The target was the ATP synthase epsilon chain from Planctomycetota.

Target sequence: MSIRCVVVTPERTELDREAEFVALPMFDGELGVLNGRAPMIGRLGFGVLRLQTTAGPERYFVDGGFAQVENDLVSILTARAIPVDMLNTDEASKSLADALALPSDTPEQSQIKDAAVRRARGQLRASR

Starting minibinder: PKIPGVDFSEVPGPKSHSDVKILIDFYEEKIKDNPKLSEEEKKLAEKILSEAISQLVKEILKQ

Computed backbone of the complex, before any changes:
């Protein structure tokens, strides 16, 4: 049994694949989707979308947004989706160091820093 | 559907990929962490957003 996974960004459809399994990097944790999953909508975090297809596993870093599941269709709306093999570990490590160096003396600065750190850690984990 | 403080006219009838950003921004700016919305109002707004997402994806897949 299969599901259809479609990933769209403001520029294009990045992915339209049949998959046996999709792991969604939701804001509050990873969520697995198999055929027959009940309808849902939820917020994406900064993490790795994993698909198990008949041609093998595929992995994409997604940059927040939404995931919706309905009628065995997984719809992912995100600002960008990048195949993980296109990520650069050295660049991700530098981004993390820069994010950790951001000031956090005010609540607003702390929110900016926390988001930057989470994004950079997600990219670094995905690049490995 | 009417929810005080949330203007759904900003959620266009979805036609293209550019509407992806509009839907993401609408949630982030008007629904997420909005203290003026009850939990029931948030659930209704999410249902309206979910329907808009379904229509957008359907239109994109027809192309």
């Amino acid at each position: 049994m299969s599901i259809r996974c479609v990933v769209v960004t403001p520029e294009r459809t990045e992915l339209d694949r049949e998959a046996e399994f999709v792991a969604l990097p939701m804001f509050d944790g990873e969520l697995g989707v198999l055929n027959g999953r009940a309808p849902m909508i939820g917020r994406l975090g900064f993490g790795v979308l994993r698909l198990q297809t008949t041609a093998g596993p595929e992995r994409y870093f997604v940059d927040g947004g939404f995931a919706q599941v309905e009628n065995d269709l997984v719809s992912i709306l995100t600002a960008r989706a990048i195949p993980v093999d296109m990520l650069n570990t050295d660049e991700a490590s530098k981004s993390l160091a820069d994010a950790l160096a951001l000031p956090s003396d005010t609540p607003e600065q702390s929110q900016i820093k926390d988001a930057a750190v989470r994004r950079a850690r997600g990219q670094l984990r995905a690049s490995r | 559907p009417k929810i005080p403080g949330v203007d759904f006219s900003e959620v266009p009838g979805p036609k293209s990929h550019s509407d992806v950003k509009i839907l993401i921004d609408f949630y982030e700016e008007k629904i997420k962490d909005n203290p003026k919305l009850s939990e029931e109002e948030k659930k209704l707004a999410e249902k309206i957003l979910s329907e808009a997402i379904s229509q957008l994806v359907k239109e994109i897949l027809k192309q």

Every structure and binding outcome described here came from computation rather than experiment.

The first variant carried V20->W in the binder's first helix, where valine had rested against target V8, T9, P10 and L77. It was predicted to bind more weakly than the starting design, which remained the parent, the best design so far. Tryptophan reached target T78 and A79 but left V8, and binder K21 and I24 lost contacts, suggesting that the large ring displaced its neighbours.

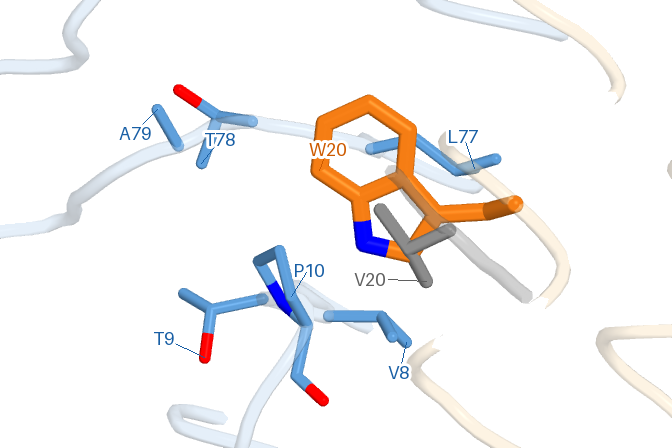
V20->W beside target V8, P10 and L77, with the old side chain gray, the new one orange and target residues blue. The close-ups each come from a single predicted structure, whose polar contacts are dashed; the description keeps to bonds found in a majority of the models.

In H17->Y/S50->L, the first-helix histidine had touched target V8 and P10 through R12 and hydrogen-bonded to T13, while the second-helix serine had touched target I41 and hydrogen-bonded to Q68. The variant scored far below the parent. It could not be placed reliably on the target, so lost hydrogen bonds were only a possible cause, and neither change could be blamed alone.

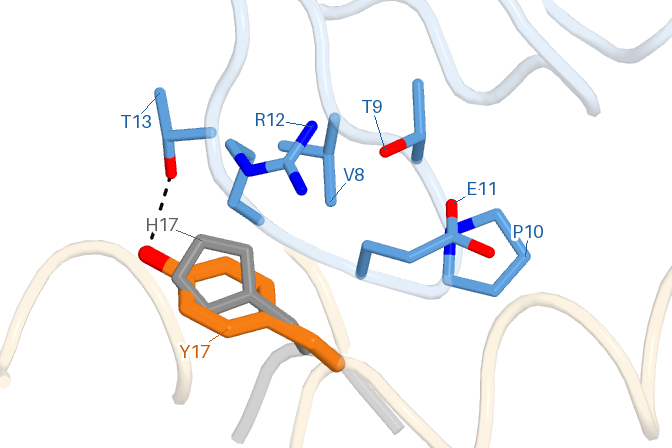
H17->Y with target residues V8 through T13.

K32->Y/D33->N altered the end of the first helix, where lysine had lain against the likewise positive target R43 and aspartate had made no steady contact. Predicted binding was far tighter, and this variant became the parent. Y32 lay against R43, N33 grazed it, and binder Y27 gained a hydrogen bond to its backbone. Binder L23 and I24 also reached target F66. Relief of charge repulsion probably helped, although the two changes were not separated.

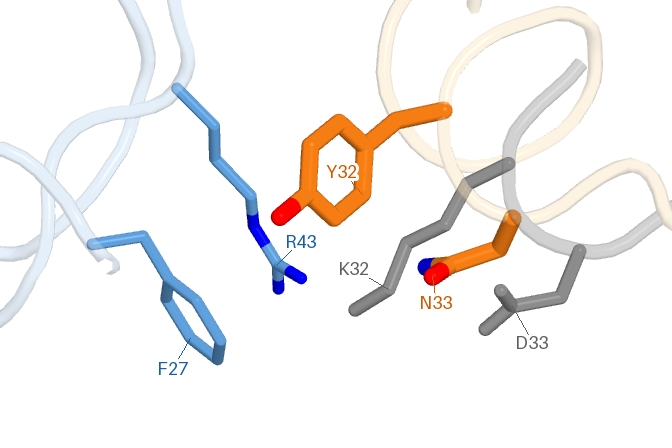
K32->Y/D33->N near target F27 and R43.

I24->Q/I53->F changed an isoleucine on each helix: I24 had contacted target G65, F66, L77 and T78, and I53 had contacted target F66 and Q68. The pair was predicted to bind far worse. F53 spread across more of the target, while Q24 hydrogen-bonded to the L77 backbone but left G65 and F66. Placing a polar amide on this greasy patch may have been costly, as may the ring's bulk.

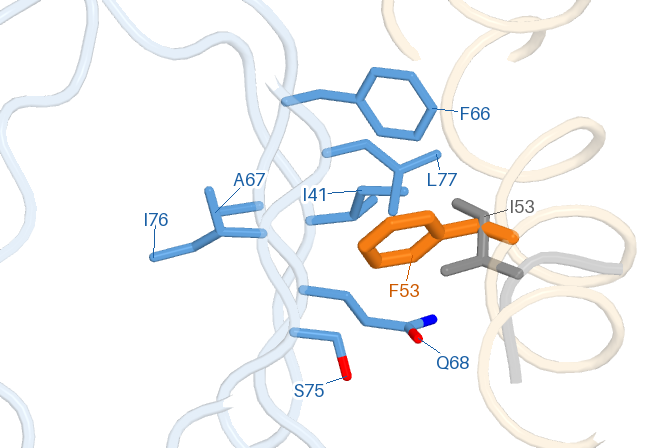
I53->F among target I41, F66, Q68, S75 and L77.

Before K21->Y/E28->D, the first-helix lysine had touched target P10 and the glutamate had only brushed target R43 and G65. This variant scored below the parent. Y21 stayed on P10 and D28 formed a salt bridge with R43, while binder Y27 lost its hydrogen bond there. These contacts did not clearly explain the decline.

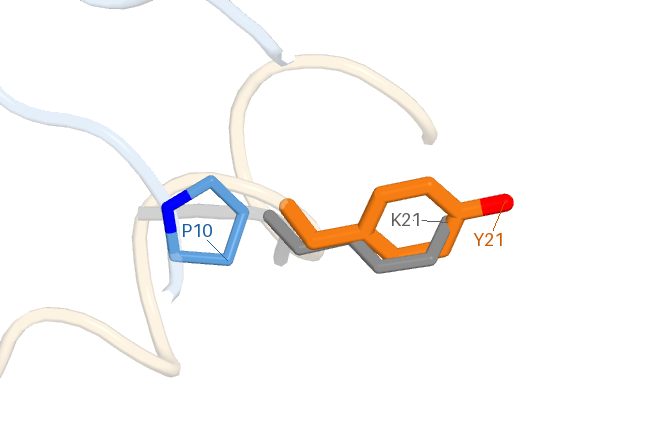
K21->Y beside target P10.

Y27->Q/L61->D replaced a first-helix tyrosine that had covered target I41, G42, R43 and F66, and a second-helix leucine that had met target R4 and V6. Much weaker binding was predicted. The binder shifted, Q27 kept only F66, and D61 formed a salt bridge with R4 but sat near the negative target D16. Lost hydrophobic surface and charge repulsion were both plausible causes.

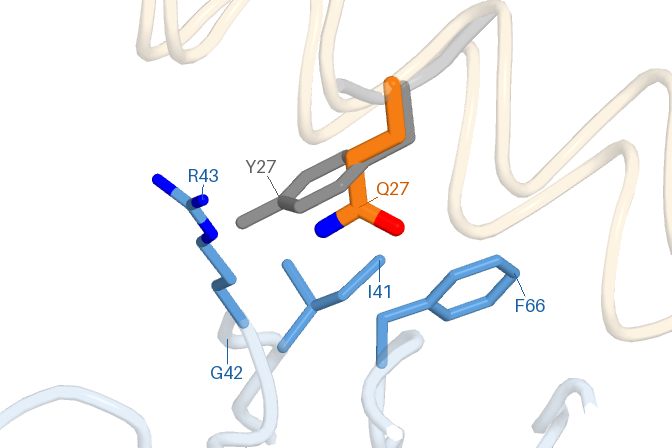
Y27->Q with target I41, G42, R43 and F66.

Y27->R changed the same tyrosine alone, with its ring contacts and its hydrogen bond to the target R43 backbone. The result scored far below the parent. Arginine still touched target F66 and hydrogen-bonded to the G65 backbone, but it brought a positive charge next to R43. That repulsion, along with the missing ring, probably outweighed the new bond.

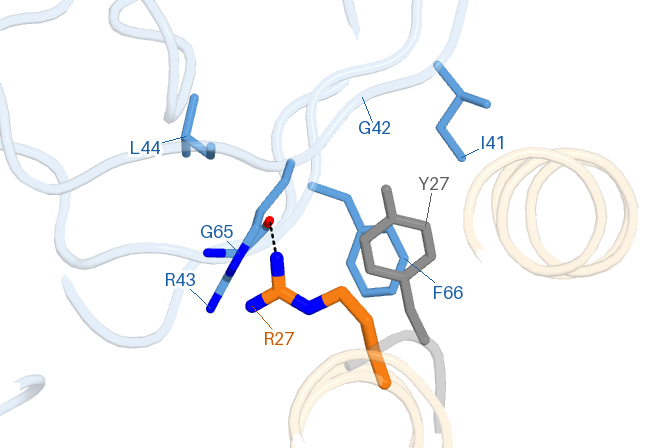
Y27->R near target R43, G65 and F66.

S18->F/V20->Y put aromatic rings in the first helix, where serine had skimmed target P10 and valine had sat against target V8 through P10 and L77. It was predicted to bind much more weakly. F18 still hardly reached P10, Y20 retained only L77, and binder L23 and I24 both left L77. The tyrosine seemed too large for the site, though its effect was not isolated.

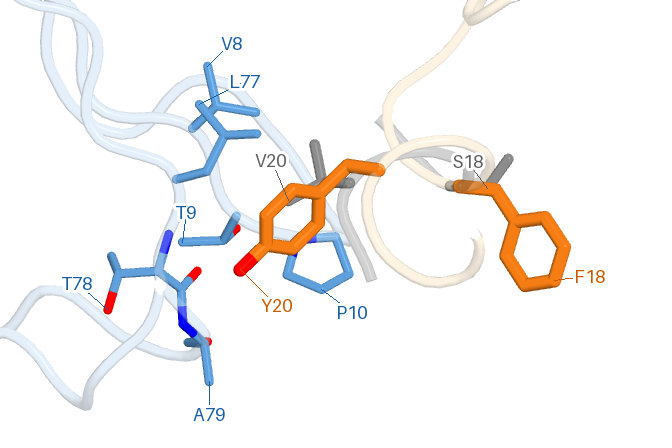
S18->F/V20->Y with target V8, T9, P10 and L77.

V20->M/S50->L replaced that same valine, next to target P10 and L77, and the serine whose backbone had hydrogen-bonded to target Q68. The prediction was for far worse binding. Methionine kept the valine's partners and added target T78, while L50 touched target I41 and lost the Q68 bond. Binder L23 and I24 again left L77, so either larger side chain may have disturbed how the helices sat.

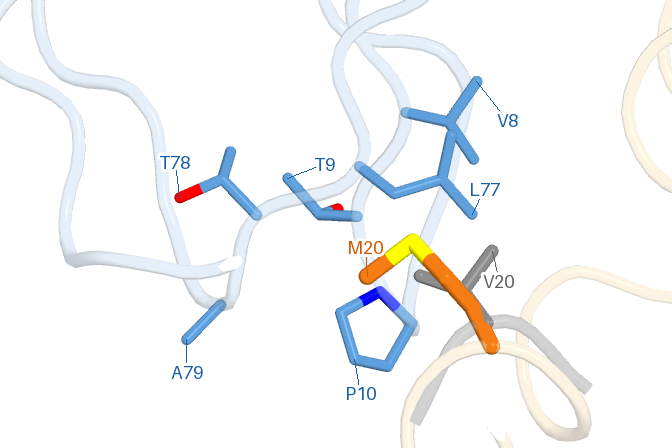
V20->M beside target V8, P10, L77 and T78.

With V20->H, only the valine facing target V8 through P10 and L77 changed. This variant scored far below the parent. Histidine hydrogen-bonded to the target backbone at V8 and T78, but binder L23 and I24 lost contacts. The new bonds apparently could not pay for fitting a larger, polar ring into a tight hydrophobic site.

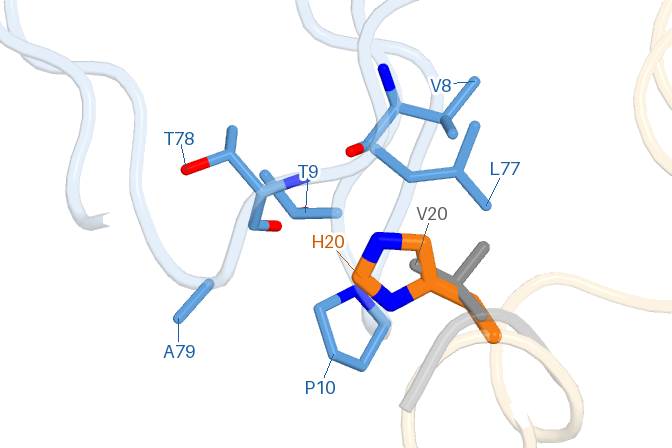
V20->H among target V8, P10, L77 and T78.

V20->L/S54->M exchanged the valine on target V8 through P10 and L77, and a second-helix serine that had hydrogen-bonded to target Q68 and E70. Binding was predicted to be far weaker. Leucine preserved the valine's contacts, although binder K21 and L23 lost some of theirs, and M54 touched E70 without a hydrogen bond. Crowding at position 20, the lost polar bonds, or both could have been responsible.

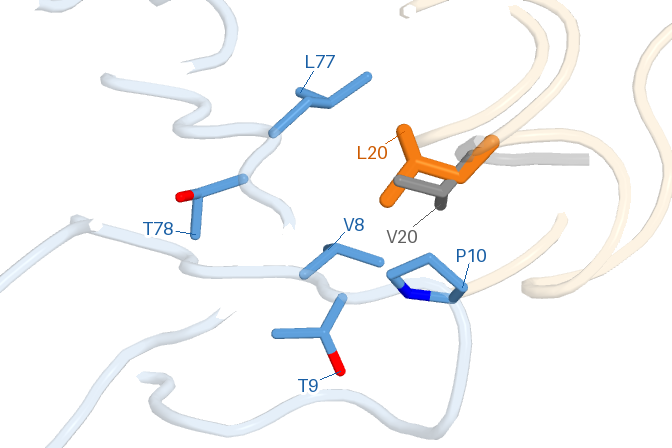
V20->L with target V8, T9, P10 and L77.

Y32->D put an acid in place of the binder tyrosine lying against target R43. It was predicted to bind worse than the parent. Aspartate stayed in contact and formed a salt bridge with R43, while binder Y27 lost its hydrogen bond. A broad ring against the arginine therefore seemed more useful here than an opposite charge, perhaps because water weakens exposed salt bridges.

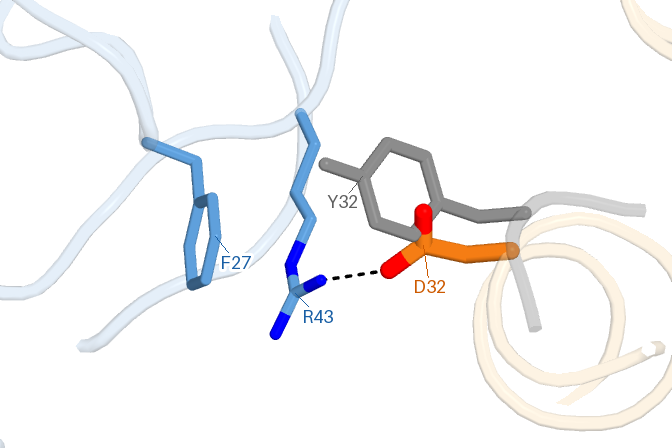
Y32->D near target F27 and R43.

Y27->F removed the hydroxyl from the binder tyrosine that had touched target I41 through R43 and F66 and hydrogen-bonded to the R43 backbone. The variant scored above the parent and replaced it. Binder F27 contacted only F66, but binder Y32 now reached F66 too, N33 hydrogen-bonded to R43, and L49 met I41, while L23 and I53 lost contacts. The tyrosine's hydrogen bond was evidently dispensable, and its removal may have let the neighbours settle more favorably.

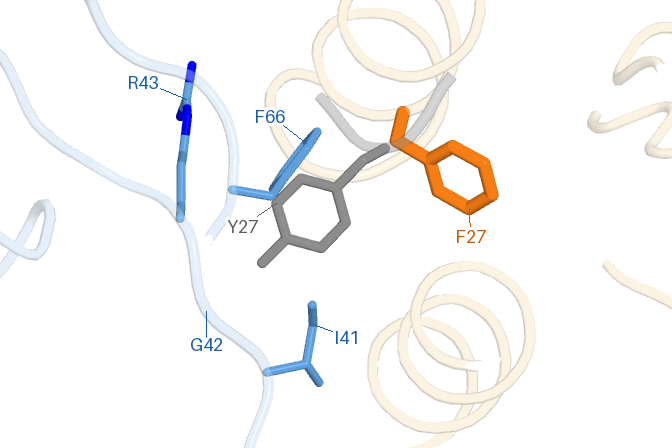
Y27->F with target I41, G42, R43 and F66.

H17->R/I53->Y changed the histidine that had lain along target V8 and P10 through R12, bonded to T13, and the isoleucine now touching target Q68 and L77. It was predicted to bind far more weakly than the new parent. R17 still hydrogen-bonded to T13 but lost the bond to its backbone and the V8 contact. Y53 bonded to the target backbone at F66, S75 and L77, yet binder V20 lost most of its contacts. Either larger residue may have pried the first helix away.

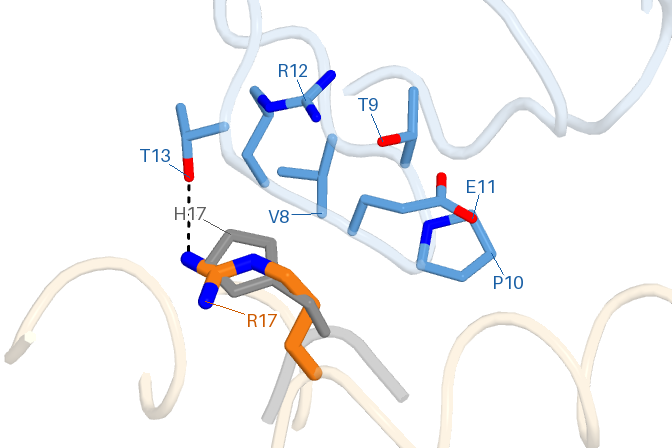
H17->R beside target residues V8 through T13.

H17->K replaced only that histidine, the hydrogen-bonding partner of target T13. The variant scored far below the parent. Lysine touched target V8, P10, R12 and T13 but made no hydrogen bonds to them, and binder V20 left V8. This suggested that the site needed the shape and bonding geometry of the histidine ring, which a flexible charged chain could not supply.

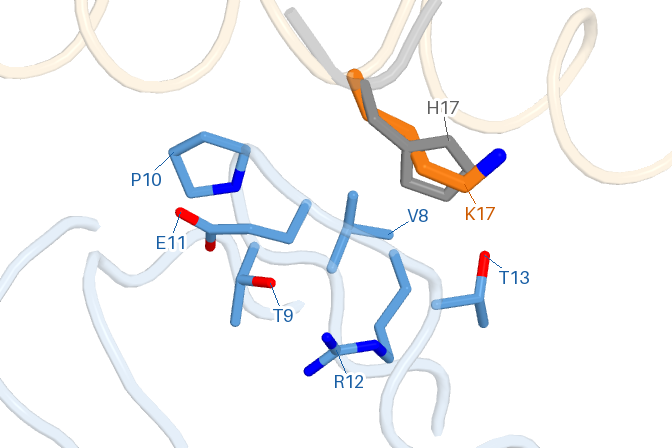
H17->K with target residues V8 through T13.

I60->V shortened a residue near the end of the second helix that had touched target V8. Predicted binding was about the same, and the parent was kept. Valine still reached V8, so the extra methyl group of isoleucine seemed to matter little.

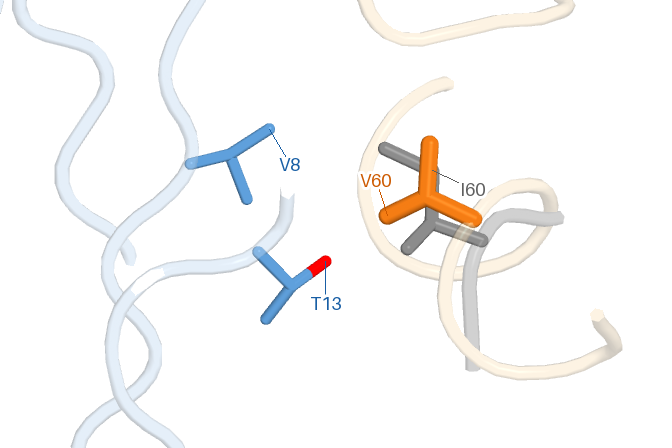
I60->V near target V8 and T13.

I53->M swapped the branched second-helix residue against target Q68 and L77 for a flexible one. It scored about level with the parent and was not carried forward. Methionine kept both partners and also reached target I41, F66, A67 and S75. The wider contact brought no clear gain, possibly because ordering a flexible side chain has its own cost.

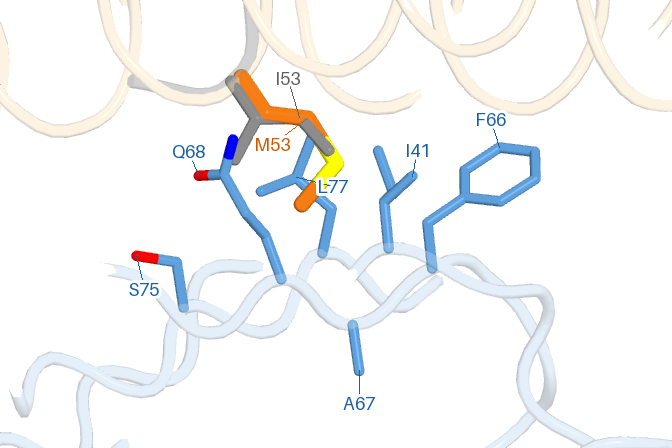
I53->M among target I41, F66, Q68, S75 and L77.

The best design carried Y27->F/K32->Y/D33->N and had a confidently modelled interface. It was predicted to bind far more tightly than the starting design.

Final sequence: PKIPGVDFSEVPGPKSHSDVKILIDFFEEKIYNNPKLSEEEKKLAEKILSEAISQLVKEILKQ

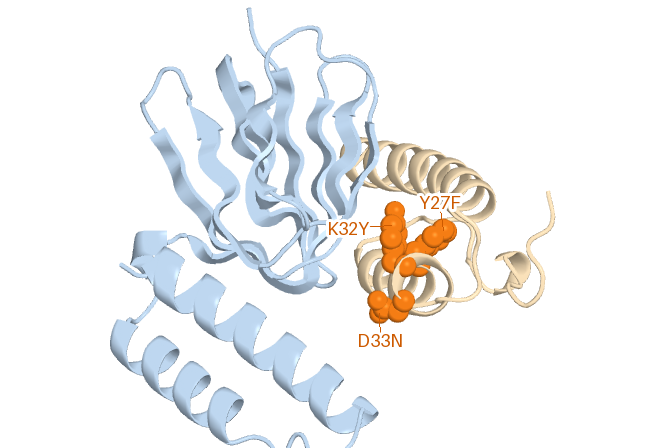
The final complex, with the target pale blue, the binder pale orange and the side chains of Y27->F/K32->Y/D33->N as orange spheres.

On the binder's first helix, the predictions favored histidine at 17, hydrogen-bonded to target T13, and a compact valine at 20 against target V8 through P10 and L77. Every variant that replaced either scored lower. They also favored uncharged aromatics around target F66 and R43, with phenylalanine at 27 and tyrosine at 32, accompanied by N33 and the original E28 as polar partners for R43. Binder I24 supplied hydrophobic contact with target F66 and L77, though it was only changed as part of a pair.

On the second helix, the favored design kept small polar S50 and S54 by target Q68 and E70, and hydrophobic L61 by target R4 and V6, again on evidence from paired changes. Positions 53 and 60 tolerated modest aliphatic swaps. The predictions argued against extra bulk at 20, positive charge beside target R43, and giving up a well-fitting hydrophobic side chain merely to add a hydrogen bond or salt bridge.